# Shaping a nanobody against a HEPN domain-containing protein

The target is a HEPN domain-containing protein, possibly a single domain of it. Its sequence is: MASKELNAAQHAQTAQDFLTASDREFAAGDHLQGSEKLYGAATQAIIALCQQRGWRYKSHRAMQQAVTALAREYDDPFIVSGYDSAQRFHENFFHDNLEDYEIEASRPAVHQFVARLLDILDGGQSGG

The site is mostly helical and combines a stretch near the start of the chain with another near the end. The binder is a nanobody, whose three variable loops are called CDR1, CDR2 and CDR3. Its starting sequence is: QVQLVESGGALVQPGGSLRLSCAASGFTSRVLMSSWYRQAPGKEREWVAAILYKGGSTSYEDSVKGRFTISRDDARNTVYLQMNSLKPEDTAVYYCARWELSDGLTRLYWGQGTQVTVSS

Numbering runs sequentially along each chain and follows no antibody scheme. Every structure and binding outcome here is a computational prediction rather than a measurement. Each step makes a replacement in the incumbent, the best design so far, and is compared with it.

## CDR2 and the target's A9 and L121

Q: Would L52F, in the binder's CDR2, be expected to help or hurt the interaction with the target?

A: It is predicted to hurt. The binder's L52 rests against the target's A9 and L121, a nonpolar patch spanning both stretches of the site. Phenylalanine is also nonpolar, but its rigid ring may fit less well. The variant yields no reliable pose in which to check this.

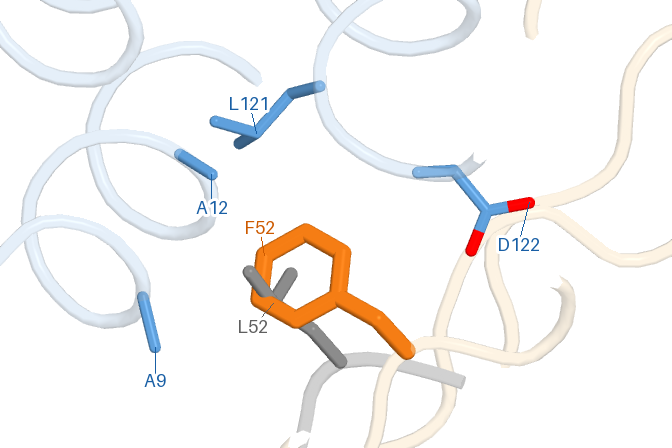
L52F near the target's A9, A12, L121 and D122, with the old side chain in gray, the new one in orange and target residues in blue. The close-ups each come from a single predicted structure, whose polar contacts are dashed; the discussion ignores those that don't recur across predictions.

Q: Is L52G predicted to be favourable or unfavourable for binding?

A: Strongly unfavourable, by prediction. Glycine removes the side chain that meets the target's A9 and L121, and the complex can no longer be modelled with confidence. Lost nonpolar packing is a likely cause, perhaps along with a floppier loop.

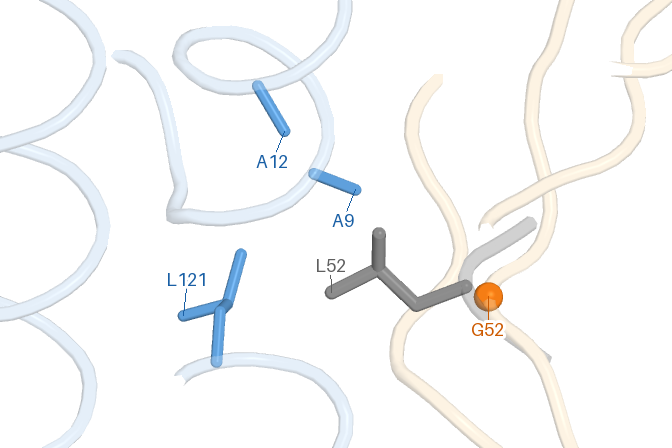
L52G laid onto the earlier design's pose, with the target's A9, A12 and L121.

Q: Does the L52M variant hold on to the target more tightly in the model?

A: Seemingly not; its predicted grip loosens. Methionine is close to leucine in size but unbranched and more flexible. Its placement is uncertain, though the result suggests that leucine's shape matters against the target's A9 and L121.

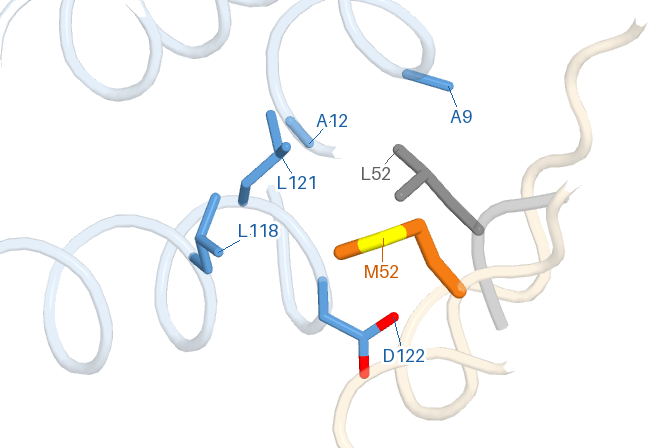
L52M with the target's A9, A12, L118, L121 and D122.

## The loops along the target's C-terminal helix

Q: What is the predicted net effect on binding when the incumbent takes R30P in CDR1?

A: A net loss in computed binding. The binder's R30 forms salt bridges with the target's acidic D119 and D122. Proline has no charge to offer them and also restricts the backbone. With no dependable pose for the variant, either effect could be responsible.

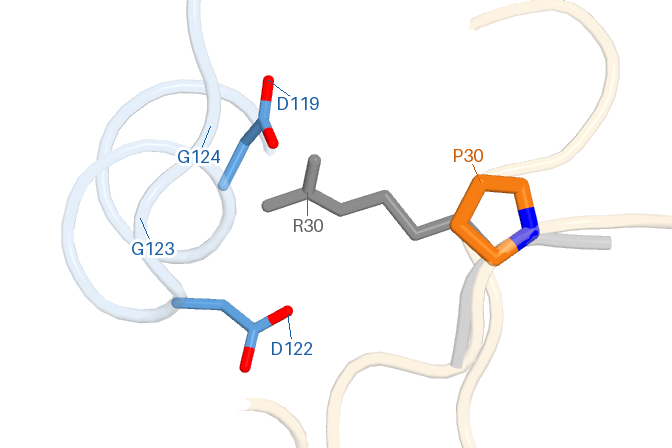
R30P laid onto the earlier design's pose, with the target's D119, D122, G123 and G124.

Q: Would G104E, in CDR3, be a step backward for this binder?

A: Yes, predicted binding worsens. The binder's G104 only grazes the target's Q112 and A115. Glutamate adds bulk and charge and allows fewer backbone shapes, any of which might disturb the loop, but its position cannot be assigned reliably.

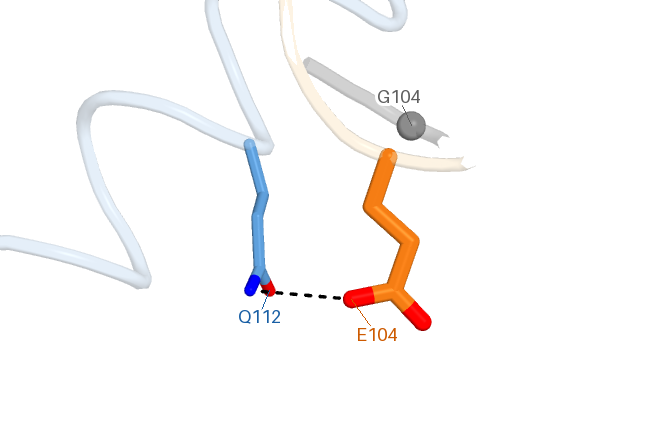
G104E beside the target's Q112.

Q: Does L101Y, also in CDR3, leave the target bound more firmly in the model than the incumbent does?

A: No, less firmly, according to the prediction. The binder's L101 lies against the target's D119. Tyrosine could in principle donate a hydrogen bond to aspartate, but no trustworthy pose emerges, and the larger ring may be hard to accommodate.

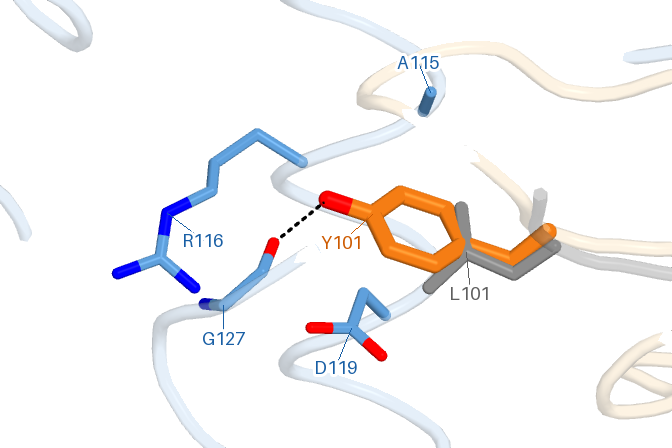
L101Y with the target's A115, R116, D119 and G127.

## CDR2 and neighbouring CDR1

Q: Would L52W be expected to help or hurt the interaction?

A: It is predicted to hurt, so the starting design remains the incumbent. Tryptophan puts a double ring where leucine meets the target's A9 and L121, and the binding pose becomes uncertain. Larger, smaller and more flexible residues all fare worse here, which suggests a patch selective for shape.

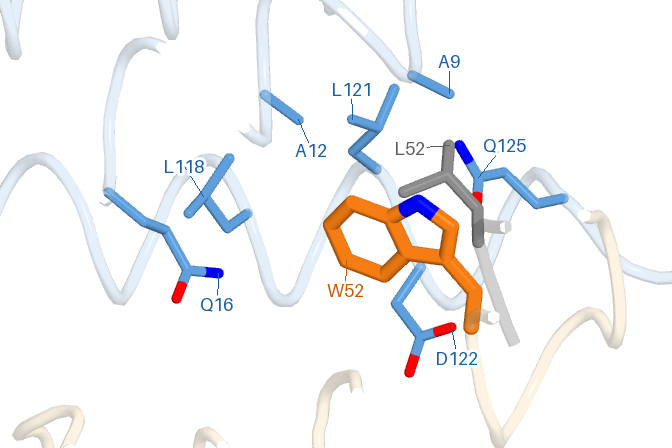
L52W among target residues including A9, A12, L118 and L121.

Q: Is G55S, in CDR2, predicted to be favourable or unfavourable for binding?

A: Strongly favourable in the prediction, and this variant becomes the incumbent. The binder's G55 hardly reaches the target's D122, whereas S55 hydrogen-bonds to it through both backbone and side chain. Elsewhere, the binder's W47 gains a hydrogen bond to the target's Q13, and its L101 and L105 settle against the target's A115 and Q112, respectively. A small hydroxyl suits an aspartate partner and may help seat the whole binder.

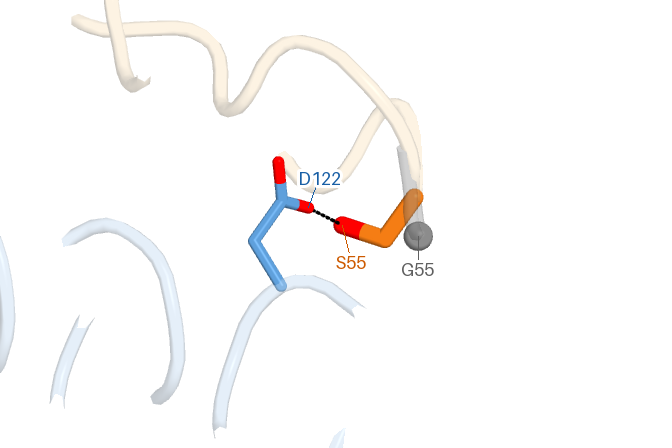
G55S beside the target's D122.

Q: Does the M33Y variant, altered in CDR1, hold on to the target more tightly in the model?

A: Seemingly not; its predicted grip loosens sharply. In the incumbent, M33 fits against the target's A12, Q13 and Q16. A flexible methionine can follow a helix surface where a stiff ring may clash, although the variant gives no convincing pose to confirm that.

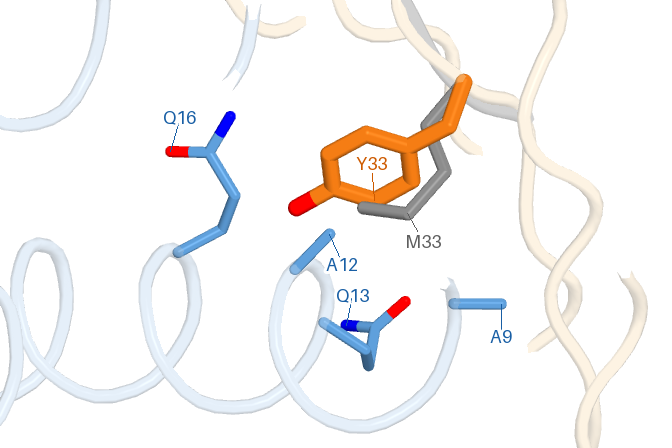
M33Y laid onto the earlier design's pose, with the target's A9, A12, Q13 and Q16.

## The rim of the interface

Q: What is the predicted net effect on binding when the incumbent takes Y53F in CDR2?

A: A net gain in computed binding, so Y53F is carried forward with G55S. The binder's Y53 makes a backbone hydrogen bond to the target's D122, while F53 merely brushes that residue. These contacts do not explain the gain. Removing the hydroxyl may change how the ring sits within the binder.

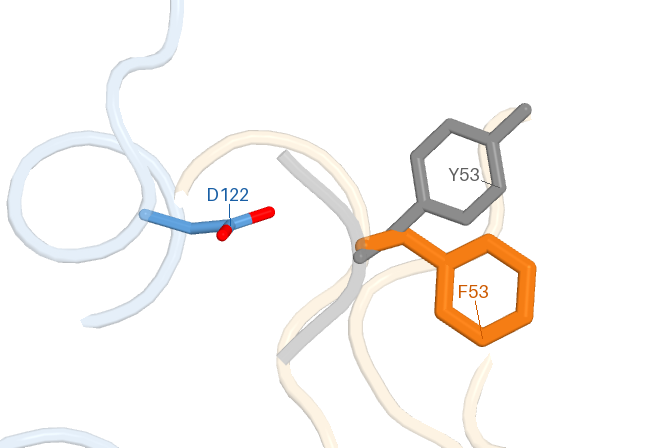
Y53F beside the target's D122.

Q: Would D103G, in CDR3, be a step backward for this binder?

A: No, in predicted binding it is more like standing still. Neither aspartate nor glycine keeps a lasting contact with the target, which probably explains the indifference. The incumbent retains D103.

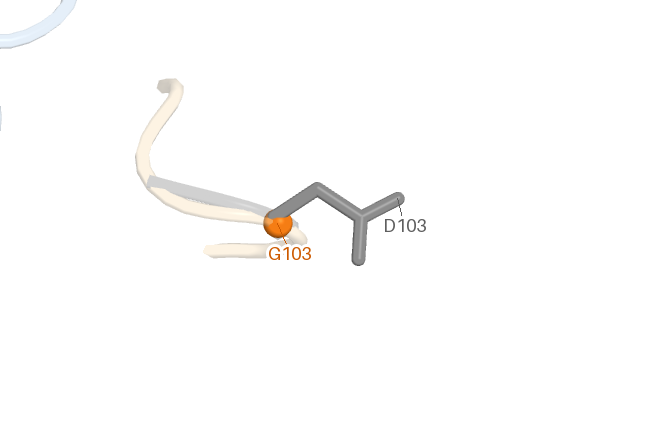
D103G, with no target residue close enough to be drawn.

Q: Does F53R leave the target bound more firmly in the model than the incumbent does?

A: No, far less firmly, by prediction. Arginine might seem a natural partner for the target's D122, but like phenylalanine it only skims it. Meanwhile the binder's R30 loses its salt bridge to D122, and the binder's L32 comes away from the target's L118 and D122. The new charge may unsettle neighbouring CDR1 without earning a salt bridge of its own.

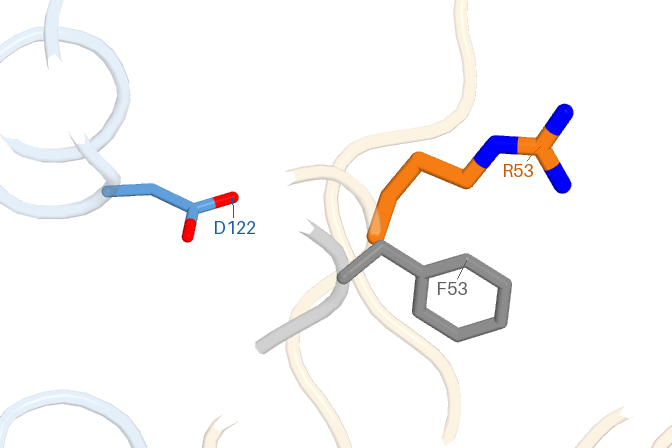
F53R beside the target's D122.

Q: Would F53L be expected to help or hurt the interaction?

A: Neither, really: predicted binding is about the same, and F53 stays. Leucine makes the same glancing contact with the target's D122. Taken with tyrosine and arginine, this suggests that position 53 prefers a wholly nonpolar side chain, aromatic or not.

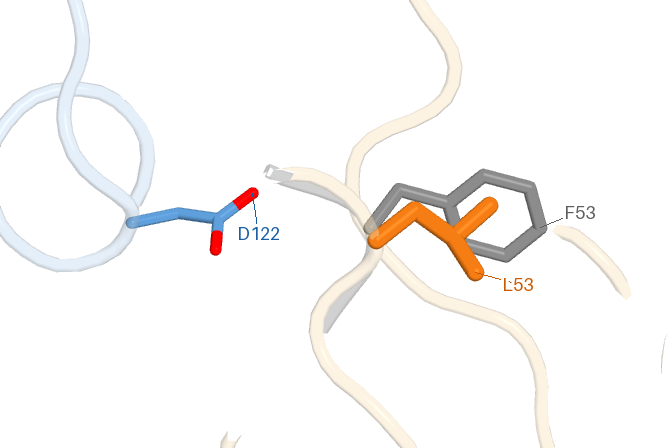
F53L beside the target's D122.

## The base of CDR3 and the target's Q16

Q: Is W99T predicted to be favourable or unfavourable for binding?

A: Favourable, by prediction, and it joins G55S and Y53F in the incumbent. Threonine lies against the target's Q16, as tryptophan does. The binder's S35 and Y37 gain packing against the target's Q13, and its A50 against the target's A9. In exchange, the binder's W47 loses its hydrogen bond to Q13, and its L52 leaves the target's A8 and D122. The smaller residue plausibly lets this face of the nanobody sit closer to the helix.

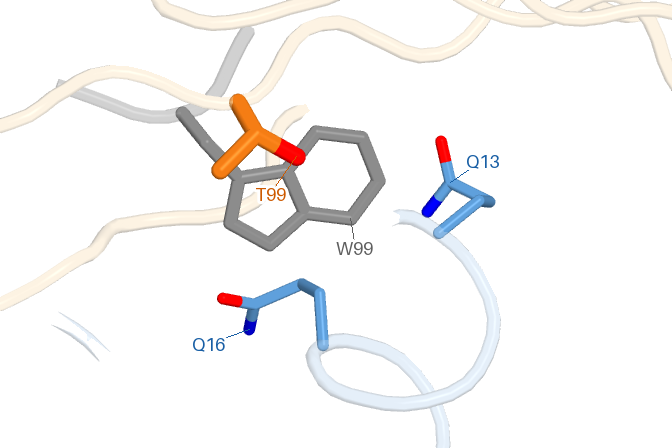
W99T with the target's Q13 and Q16.

Q: Does the T99Q variant hold on to the target more tightly in the model?

A: Seemingly not; its predicted grip is far looser. Glutamine keeps the packing against the target's Q16 and adds a hydrogen bond to it. The binder's S55 and T106 also gain hydrogen bonds, to the target's D122 and H111 respectively. However, the binder's R30 loses its salt bridge to D122, and its S35 and Y37 lose their packing against the target's Q13. The added bonds apparently cannot make up for the fit that a short side chain allows.

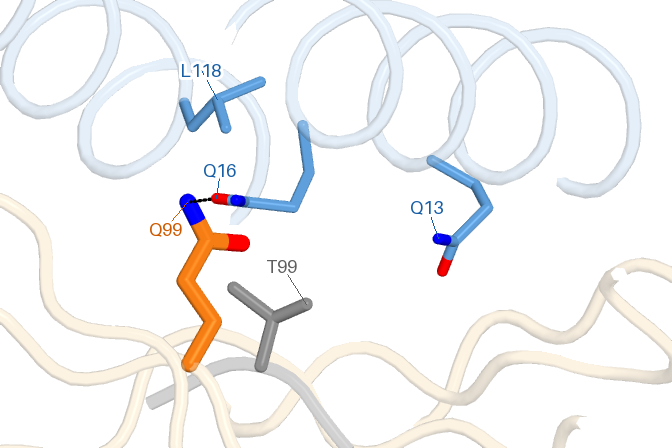
T99Q with the target's Q13, Q16 and L118.

## CDR2 and the start of the target's N-terminal helix

Q: What is the predicted net effect on binding when the incumbent takes S59W?

A: A net loss in computed binding. The binder's S59 nestles against the target's A9 and Q10 and hydrogen-bonds to their backbone. Tryptophan instead lies across the target's N7, A8 and A9 without those bonds. New contacts appear, including a salt bridge from the binder's E61 to the target's K4, but the binder's S35 and Y37 lose hydrogen bonds to the target's Q13 and D17, respectively. A small hydroxyl probably suits the exposed backbone at the start of a helix better.

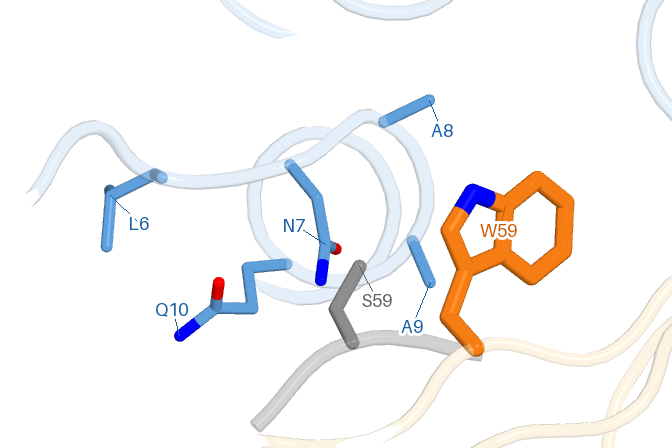
S59W with the target's L6, N7, A8, A9 and Q10.

Q: Would S57R be a step backward for this binder?

A: Yes, predicted binding worsens greatly. The binder's S57 lightly touches the target's A9, whereas arginine makes only a faint contact with the target's Q52, outside the site. The binder's A50 and L52 both lose their packing against A9, as does its S35 against the target's Q13. A long, charged residue here seems to disrupt its neighbours' fit.

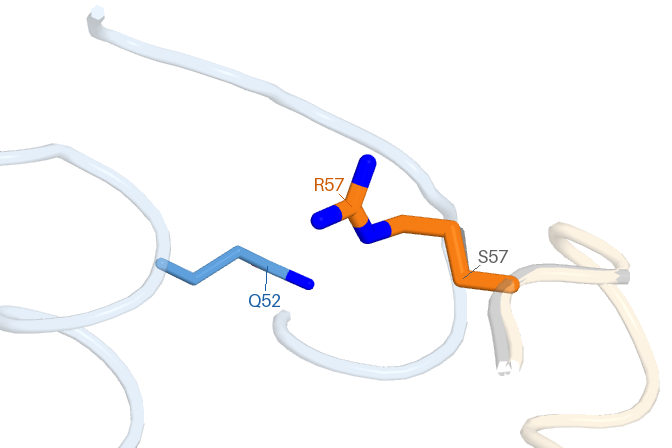
S57R with the target's Q52, the old binder laid onto the new pose.

Q: Does L52G, made now in the incumbent carrying Y53F, G55S and W99T, leave the target bound more firmly in the model?

A: No, far less firmly, by prediction. Leucine's packing against the target's A9 and L121 gives way to a marginal contact with its D122, and the pose shifts. The binder's M33 leaves the target's A12 and Q13, its R30 loses the salt bridge to D122, and its K54 approaches the target's like-charged R116. Some new packing by the binder's L32 and W47 does not compensate. Glycine fares poorly in both backgrounds, suggesting that L52 helps fix the binder's position.

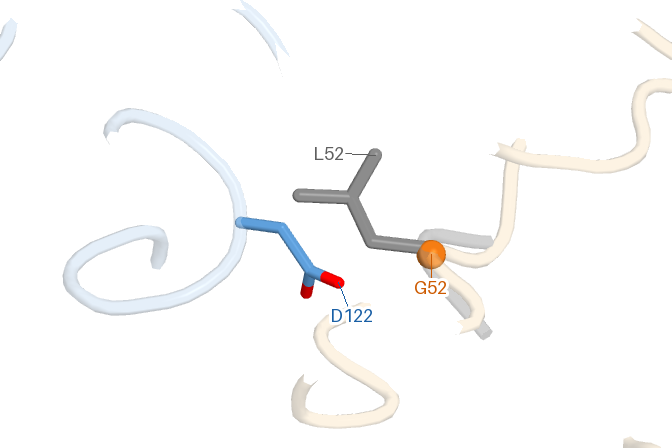
L52G with the target's D122, the old binder laid onto the new pose.

## The interface as a whole

The best design in the series carries Y53F, G55S and W99T. Its predicted binding is far better than that of the starting design, and its interface is modelled with confidence. Its sequence is: QVQLVESGGALVQPGGSLRLSCAASGFTSRVLMSSWYRQAPGKEREWVAAILFKSGSTSYEDSVKGRFTISRDDARNTVYLQMNSLKPEDTAVYYCARTELSDGLTRLYWGQGTQVTVSS

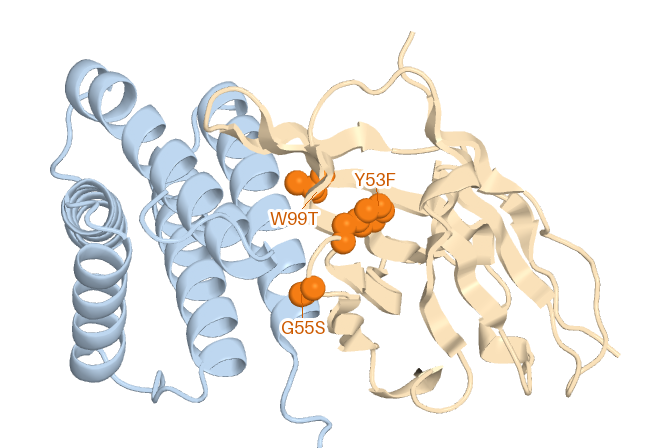
The whole final complex, with the target in pale blue, the binder in pale orange and the side chains changed by Y53F, G55S and W99T as orange spheres.

The predictions favour a binder that spans both helical stretches. On the N-terminal one, the binder's M33, S35, Y37 and W47 gather around the target's Q13, while its T99, T106 and L108 meet the target's Q16. The preferred residues here are a flexible methionine at binder position 33, a compact threonine at 99 and a serine at 59 that can bond to the target's backbone. Leucine at binder position 52 links the two stretches through the target's A9 and L121.

On the C-terminal stretch, the predictions favour a positive R30 on the binder facing the target's D119 and D122, supported by the binder's L32, K54 and L101. They also favour a nonpolar residue at binder position 53 and serine over glycine at 55, although that serine's hydrogen bonds to D122 do not persist in the final model.

The predictions argue against aromatic bulk at binder positions 33, 52, 59, 99 and 101, arginine at 53 or 57, glycine or methionine at 52, proline at 30, glutamine at 99 and glutamate at 104. Overall, they favour preserving the close fit around the target's A9 and Q13 and the salt bridge to its D122 over adding contacts at their expense.